User: What is the target, and where does the binder sit on it?

Model: The target is ThiS, a bacterial sulfur carrier protein involved in thiamine biosynthesis. The site spans its N-terminal strands, a neighboring helix and nearby loops, with a small contribution from a strand near the C-terminus.

User: The binder is an antibody Fv, numbered sequentially along each chain.

The target sequence is: MRVRYGQQEYEFAERMSVRKLLERLGVLPETVVVVRNEEIVTEDEMLDINDEVELIRVVSGGRAGV

The starting Fv is: VH: EVQLVESGGGLVRPGRSLRLSCTVSGFDLSKSDMSWVRQAPGKGLEWISFIRNKNLEYTKEYAASVKGRFTISRDDSKNIAYLQMNSLKTEDTAVYYCTRGLYFILIGDNPETYGVWGQGTTVTVSS VL: DIQMTQSPSSLSASVGDRVTITCRTSQDIDDDLAWYQQKPGKAPKLLIFDASKLHTGVPSRFSGSGSGTVFTLTISSLQPEDFAAYYCQQYGSRPYTFGQGTRLEIK

The two are predicted to dock like this:
Amino acid sequence: MRVRYGQQEYEFAERMSVRKLLERLGVLPETVVVVRNEEIVTEDEMLDINDEVELIRVVSGGRAGV
Amino acid sequence: EVQLVESGGGLVRPGRSLRLSCTVSGFDLSKSDMSWVRQAPGKGLEWISFIRNKNLEYTKEYAASVKGRFTISRDDSKNIAYLQMNSLKTEDTAVYYCTRGLYFILIGDNPETYGVWGQGTTVTVSS
Amino acid sequence: DIQMTQSPSSLSASVGDRVTITCRTSQDIDDDLAWYQQKPGKAPKLLIFDASKLHTGVPSRFSGSGSGTVFTLTISSLQPEDFAAYYCQQYGSRPYTFGQGTRLEIK
């Protein structure tokens, strides 16, 4: 699968959970939104070898009532 | 030709400090996660620390045996990673290696440059 | 921390033998396991990553298998240059611990 995060793109030749991907990159789950093939997915969902994945940094602060 | 060259080892007394350097060539340090691993005389390998690149927020981790005493850092403009070792103990006596981590491979990067190790530098802590 | 246990701790074998070294983990690490070779006075050299993938330039007599908690390194026909120490390392969960090592000696 191909994973984009910030300025870099990563290649993984294996399927894994979202939780596993974040652990391998050292990314805290609360700091990102994970998008698999244009759909938001959660930590327990699986990522397959042909998936296009993007980790979008969550901007904290300035948002009230969320 | 990939090279990682550790330096800064030596003989020191307990309680003193040393700074190790890892000078890299043949790959881009700024894209790399870097680790320090040590090997005490006649013993196995012990992972002690890593530092991620800027894209991964320079996140750092330490083994419990060195946490609070050792500090990993990097200077991407110089292609150098560092290990600052404070409050050294006799059990810190080892050969110290730097290595490029295997945790991910960047698209468009040379896979041969991952999981490569330097030659090591020797630290001896003795009274 | 994930405990890594290699077996055997040491092994004597002859040139041409098939050799198998086992690494057991205290927790499931999927396939996040590497094997290293270390010759006396030298730095470790990566052989296998992601449990079964051969690193560039490593001879095809080396193979890795397993997933989860049990992994094996196999040398199909031992060569004189293969007498060394072998280490497994997991990178499934921090800290990225090593096995205690297996010393492979000439018989």

How do they meet?

Model: Every structure and binding effect here is computed, with none measured. VH CDR-H3 runs along target Glu9 to Glu11, pairing backbone to backbone. VH CDR-H2 reaches target Tyr5, Gln8, Tyr10 and Leu25, while VL aspartates face target Lys20 and Arg24 on the helix. Each design is compared with the baseline, the best one so far.

User: What happens with VH F104P and VL R94P?

Model: The pair is favored by the calculation and becomes the baseline. VH Phe104 packs against target Tyr10, Phe12 and Leu25. Proline gives up Phe12, but VH Tyr103 now covers that residue and target Arg24. VL Arg94 only grazes the target, and its replacement makes no lasting contact. VL Asp31 gains a salt bridge to target Lys20, though some VH hydrogen bonds disappear. Proline may stiffen CDR-H3 usefully, but neither substitution can take the credit alone.

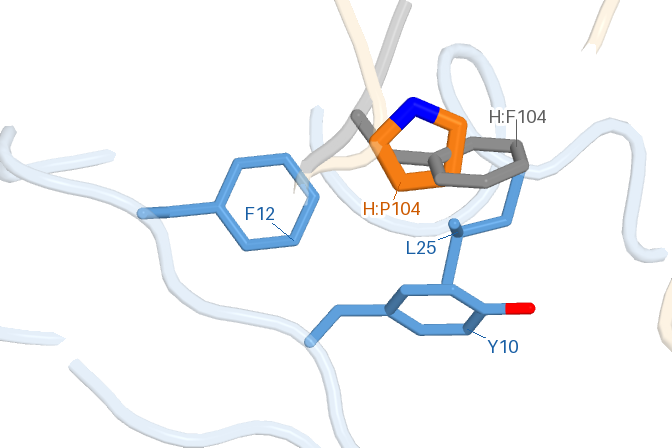
VH F104P is shown with target Tyr10, Phe12 and Leu25, with the old side chain gray, the new one orange and target residues blue. Dashes in these pictures mark polar contacts in a single prediction; the text counts only contacts that most of the models share.

User: And VH I107V?

Model: The modelled interaction gets stronger, so valine is carried forward. Like isoleucine, it packs against target Arg2, Glu9, Tyr10 and Glu11 and pairs with the Glu9 backbone. Both are beta-branched and suit a strand, and the unchanged contacts do not explain the gain.

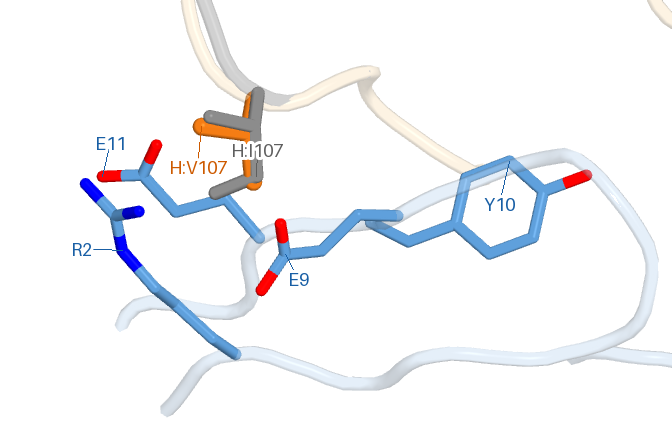
VH I107V is shown with target Arg2, Glu9, Tyr10 and Glu11.

User: What about VH Y103K with VH L106F?

Model: This design is predicted to bind much more weakly. VH Lys103 gains a salt bridge to target Glu14, but loses tyrosine's packing on target Phe12 and puts positive charge beside target Arg24. VH Phe106 touches target Gln8 and Tyr10, as leucine does. Charge repulsion and lost aromatic packing could both contribute.

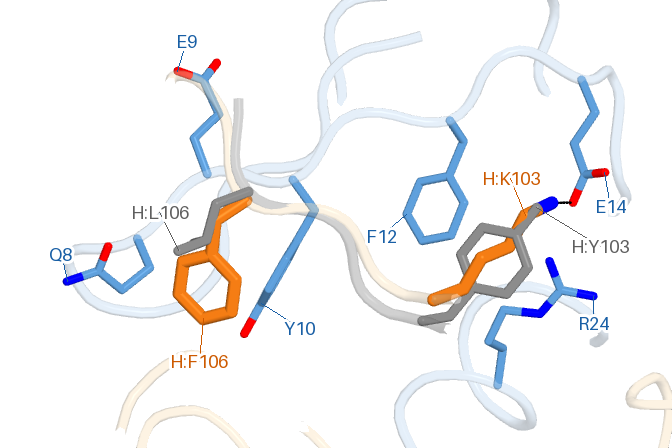
VH Y103K and L106F are shown with target Gln8, Tyr10, Phe12, Glu14 and Arg24.

User: How do VH R52K and VH G108A fare?

Model: They are strongly disfavored, and the model cannot place the binder reliably. In the baseline, VH Arg52 hydrogen-bonds to the backbone of target Arg24 and lies against target Leu25 and Gly26, while VH Gly108 just brushes target Glu11. Lysine keeps the charge but lacks arginine's broad hydrogen-bonding group. That may matter, as may alanine's restriction of the loop.

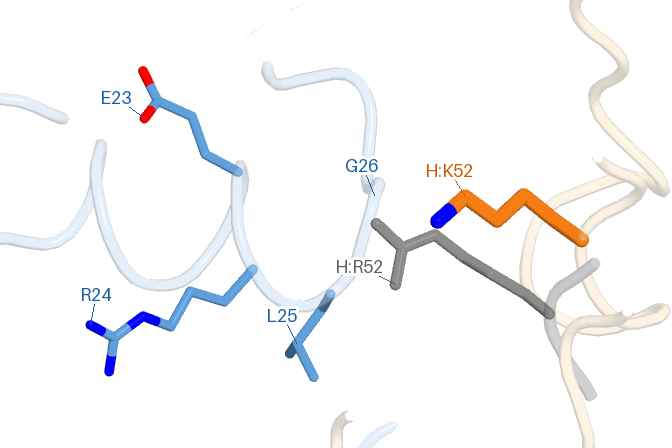
VH R52K is shown with target Glu23, Arg24, Leu25 and Gly26.

User: Suppose the substitutions are VH R52L and VH N53L?

Model: The Fv is far less likely to bind, by the model, and its placement is uncertain. Leucine's side chain cannot reproduce the hydrogen bond from VH Arg52 to the target backbone. VH Asn53 hardly reaches target Tyr10, so losing arginine is the likelier cause, though it is not isolated.

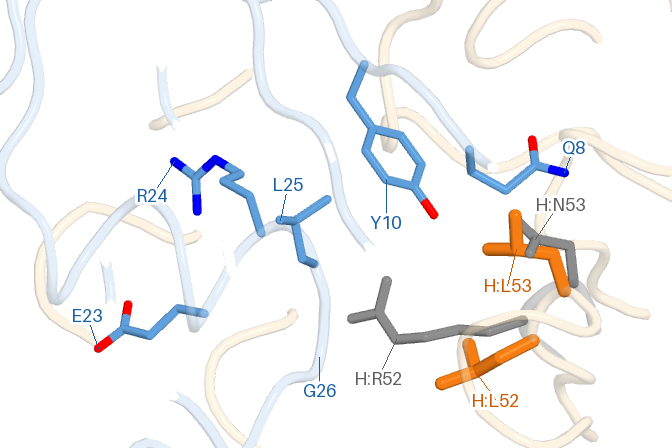
VH R52L and N53L are shown with target Gln8, Tyr10, Arg24, Leu25 and Gly26.

User: What does VH I105Y do?

Model: The modelled interaction gets weaker. Tyrosine keeps the backbone pairing with target Glu11 and adds packing against it, so the contacts do not account for the decline. Isoleucine's branching may support the strand shape better.

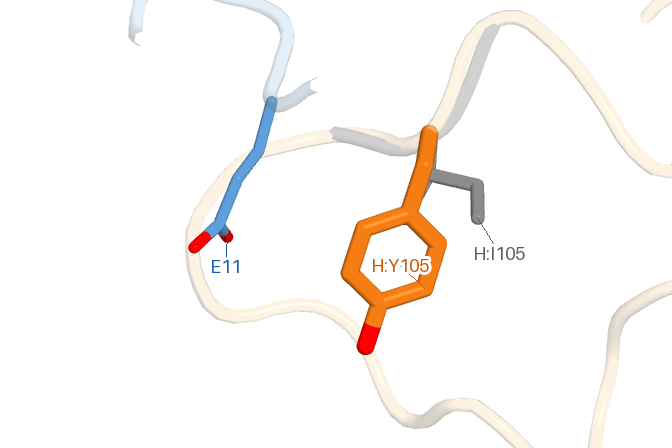
VH I105Y is shown with target Glu11.

User: And VH N55P with VH V107S?

Model: These are predicted to be very damaging, and no dependable complex emerges. VH Asn55 hydrogen-bonds to target Tyr10 and the backbone of target Tyr5 and Gln7, which proline's side chain cannot do. Serine removes the nonpolar bulk that VH Val107 lays against the target strand. Either loss could be responsible.

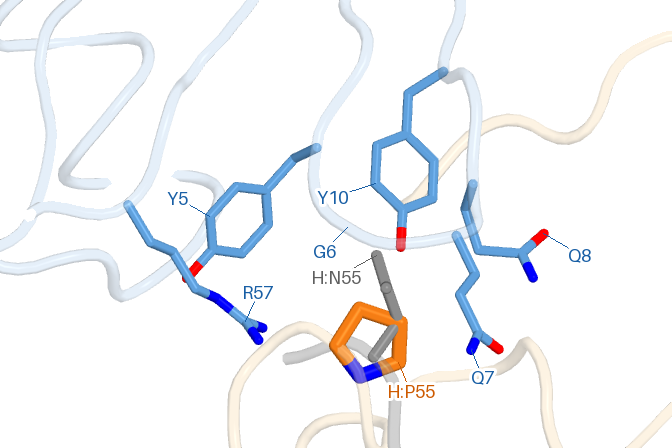
VH N55P, laid onto the baseline pose, is shown with target Tyr5, Gln7, Gln8, Tyr10 and Arg57.

User: What comes of VH R52Y and VH Y103F?

Model: The calculation strongly disfavors them and finds no convincing binding arrangement. A rigid ring at VH 52 probably cannot copy arginine's reach to the backbone at the end of the target helix. VH Tyr103, which lies against target Phe12 and Arg24, also loses its hydroxyl, so the cause remains open.

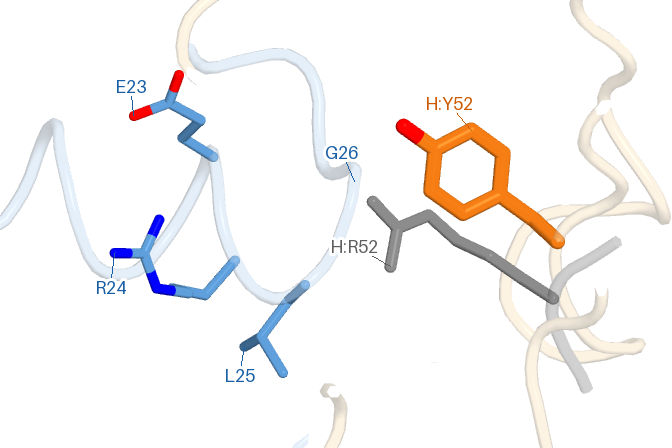
VH R52Y is shown with target Glu23, Arg24, Leu25 and Gly26.

User: How about VH P104W and VL D30W?

Model: Predicted binding is much weaker, with the binder's position unresolved. Tryptophan is far larger than VH Pro104 and may crowd target Tyr10 and Leu25. At VL 30, it removes the charge that pairs with target Lys20.

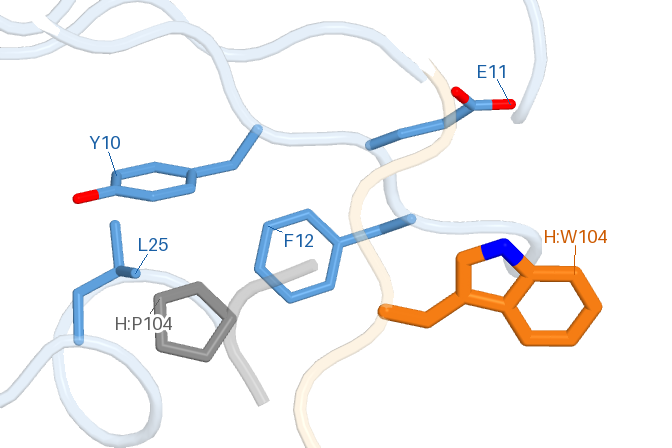
VH P104W, laid onto the baseline pose, is shown with target Tyr10, Glu11, Phe12 and Leu25.

User: What is the result of VH K31T and VH L56F?

Model: The pair is predicted to be advantageous and becomes the baseline. VH Leu56 touches target Tyr5 and Leu25, whereas phenylalanine spans target Tyr5, Tyr10 and Val27. VH Thr31 has less contact with target Gln8 than lysine does. VH Arg52 shifts its hydrogen bonding to the backbone of target Leu25 and Gly26, and VL Asp31 gains a salt bridge to target Arg24. The ring plausibly fills this hydrophobic patch better, though its effect is not separated from threonine's.

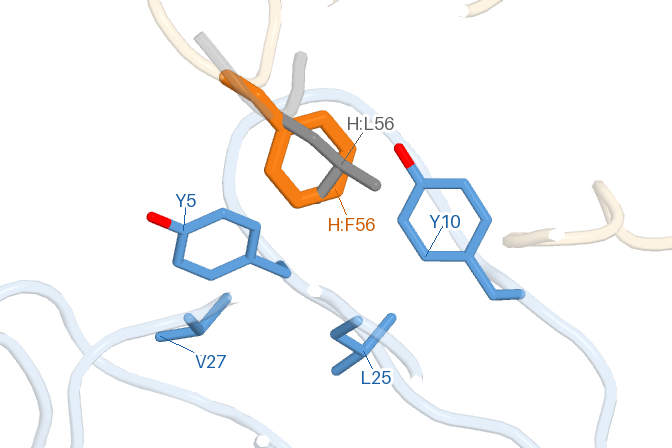
VH L56F is shown with target Tyr5, Tyr10, Leu25 and Val27.

User: And VH I105M together with VH L106F?

Model: This design is far less likely to bind, by the model, which yields no trustworthy pose. VH Ile105 pairs with the backbone of target Glu11, and VH Leu106 rests on target Gln8 and Tyr10. Losing a branched residue and enlarging its neighbor may disturb the strand pairing.

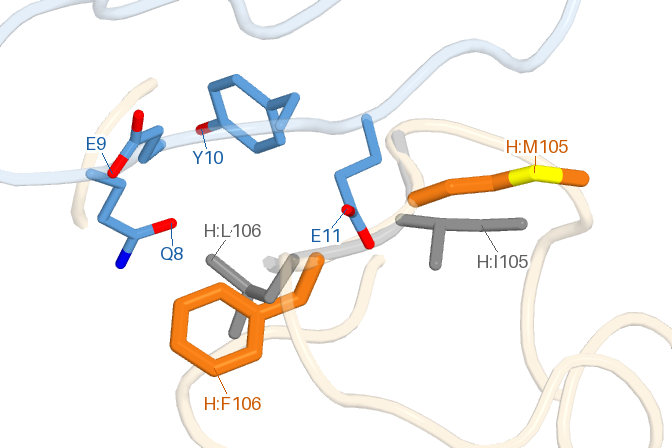
VH I105M and L106F are shown with target Gln8, Glu9, Tyr10 and Glu11.

User: What do VH N55F and VL K53H do?

Model: The design is predicted to bind more weakly. VH Phe55 packs against target Tyr5 and Gln8 but gives up asparagine's hydrogen bonds, and VH Leu106 loses contact with target Gln8. VL His53 trades lysine's salt bridge with target Glu14 for a hydrogen bond, while easing the repulsion near target Arg24. The added packing apparently does not repay the polar losses.

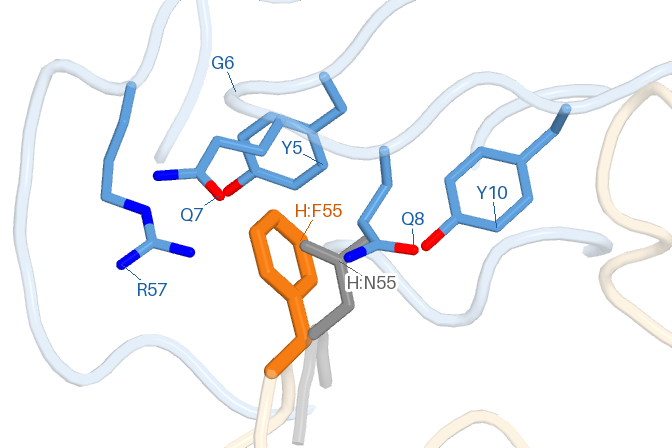
VH N55F is shown with target Tyr5, Gln7, Gln8, Tyr10 and Arg57.

User: What about VH Y103F with VH I105M?

Model: The modelled interaction gets much weaker. Unlike tyrosine, VH Phe103 leaves target Phe12 and scarcely meets target Arg24. VH Met105 retains the backbone pairing with target Glu11. The visible loss is at 103, but methionine may contribute too.

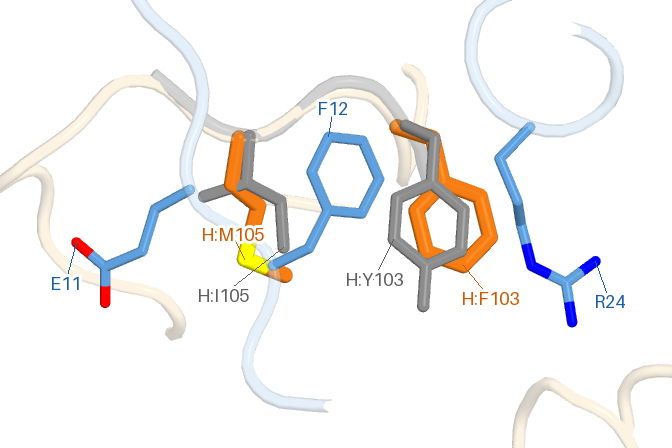
VH Y103F and I105M are shown with target Glu11, Phe12 and Arg24.

User: And VH Y103T alone?

Model: It is predicted to be highly damaging. Threonine loses target Phe12 and only skims target Arg24. This isolates the importance of VH Tyr103 and, with the lysine and phenylalanine designs, suggests that both its ring and its hydroxyl help it fit.

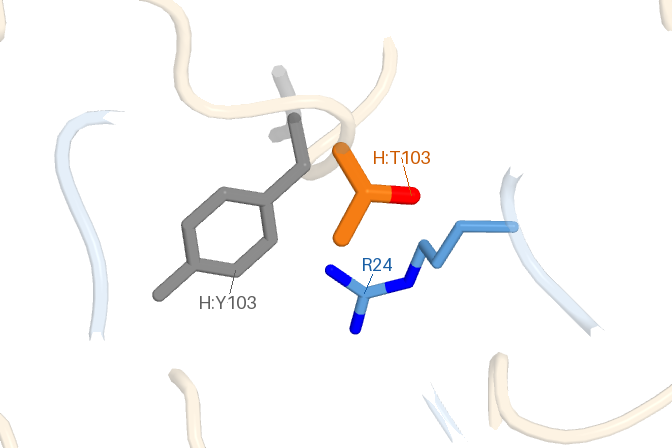
VH Y103T is shown with target Arg24, with the old binder laid onto the new pose.

User: How do VH P104F and VH G108N turn out?

Model: They are heavily disfavored, and the complex is too uncertain to read contacts from. Phenylalanine restores the starting residue beside target Tyr10 and Leu25, while asparagine adds a side chain near target Glu11. Since the starting design accommodates VH Phe104, losing glycine may be part of the problem.

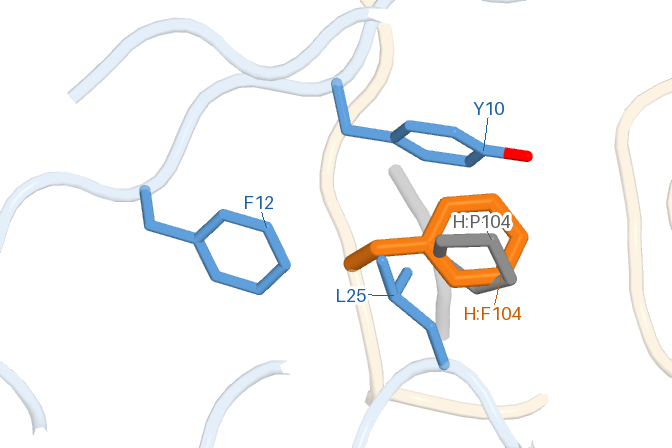
VH P104F is shown with target Tyr10, Phe12 and Leu25.

User: What happens with VH N53Q?

Model: This design is predicted to bind more tightly and becomes the baseline. VH Asn53 has no persistent target contact, while the longer glutamine just reaches target Tyr10. VH Phe56 also gains packing against target Leu25, so the benefit may come indirectly from how CDR-H2 settles.

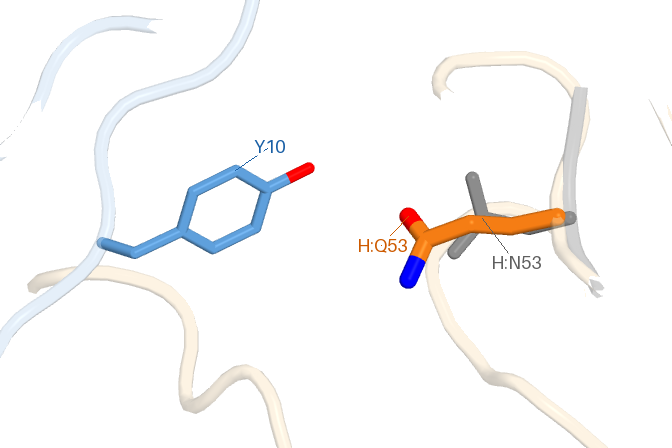
VH N53Q is shown with target Tyr10.

User: And VH P104F with VH L106P?

Model: The calculation disfavors them by a wide margin. VH Phe104 adds target Phe12 and Arg24 to proline's contacts, but VH Tyr103 loses target Phe12. VH Pro106 keeps target Tyr10 and loses Gln8. Hydrogen bonds from VH Arg52 to target Gly26 and from VH Asn55 to target Tyr10 also vanish. The large ring may displace its neighbor, and proline may distort the paired strand.

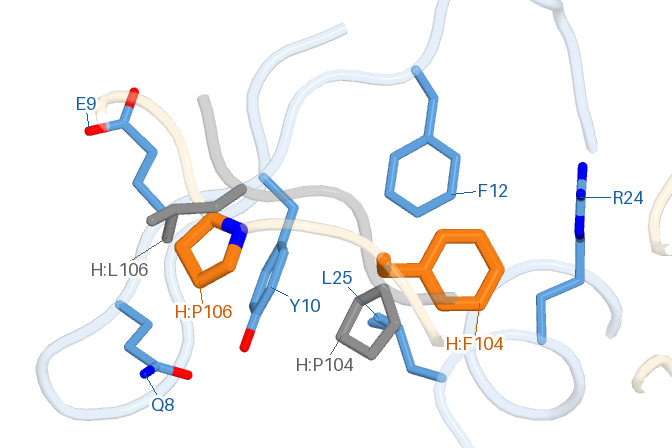
VH P104F and L106P are shown with target Gln8, Tyr10, Phe12, Arg24 and Leu25.

User: What does VH L106Y do?

Model: Predicted binding weakens. Tyrosine keeps leucine's packing on target Gln8 and adds a hydrogen bond there, but leaves target Tyr10. VH Gln53 gains a hydrogen bond to that Tyr10, while VH Val107 loses target Arg2. Leucine's size and shape seem to suit this spot better than a ring does.

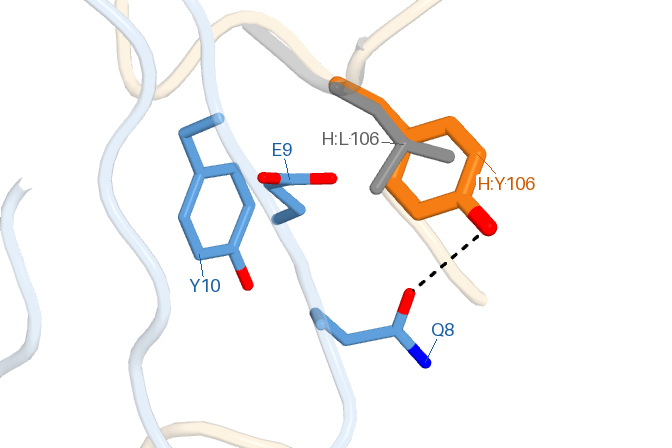
VH L106Y is shown with target Gln8, Glu9 and Tyr10.

User: Which design is best overall?

Model: The one carrying VH K31T, N53Q, L56F, F104P and I107V with VL R94P. It is strongly favored over the start, and its modelled interface is confident.

Its sequence is: VH: EVQLVESGGGLVRPGRSLRLSCTVSGFDLSTSDMSWVRQAPGKGLEWISFIRQKNFEYTKEYAASVKGRFTISRDDSKNIAYLQMNSLKTEDTAVYYCTRGLYPILVGDNPETYGVWGQGTTVTVSS VL: DIQMTQSPSSLSASVGDRVTITCRTSQDIDDDLAWYQQKPGKAPKLLIFDASKLHTGVPSRFSGSGSGTVFTLTISSLQPEDFAAYYCQQYGSPPYTFGQGTRLEIK

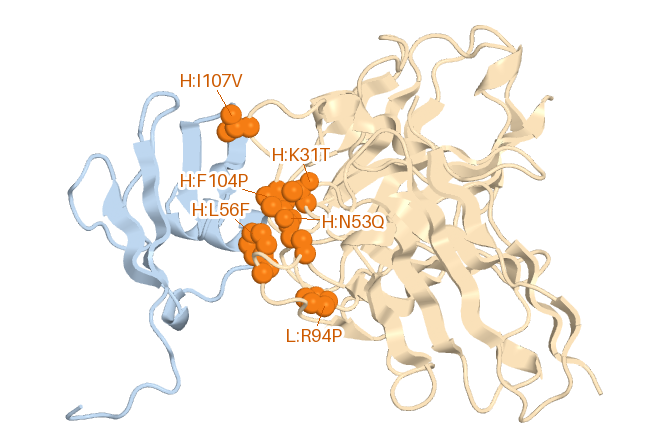
The whole final complex is shown with the target pale blue, the binder pale orange and side chains that differ from the start as orange spheres.

User: So what does this target want from a binder?

Model: The predictions favor a CDR-H3 that pairs with the backbone of target Glu9 and Glu11, using beta-branched VH Ile105 and Val107 with Leu106 between them. Compact VH Pro104 sits on target Tyr10 and Leu25, beside VH Tyr103 on target Phe12 and Arg24.

In CDR-H2, the favored arrangement has VH Arg52 bonding to the backbone at the helix end, glutamine at 53, Asn55 supplying hydrogen bonds, and aromatic Phe56 covering target Tyr5, Tyr10, Leu25 and Val27. Acidic VL Asp30, Asp31, Asp32 and Asp50 complement target Lys20 and Arg24, and VL Lys53 pairs with target Glu14.

The clearest things to avoid are shrinking VH Tyr103 and putting tyrosine at VH 105 or 106. Replacing VH Arg52, Asn55 or Gly108, or enlarging VH 104, also looks unfavorable, although that evidence comes only from paired substitutions. Added contacts do not reliably improve predicted binding, especially when they displace existing ones.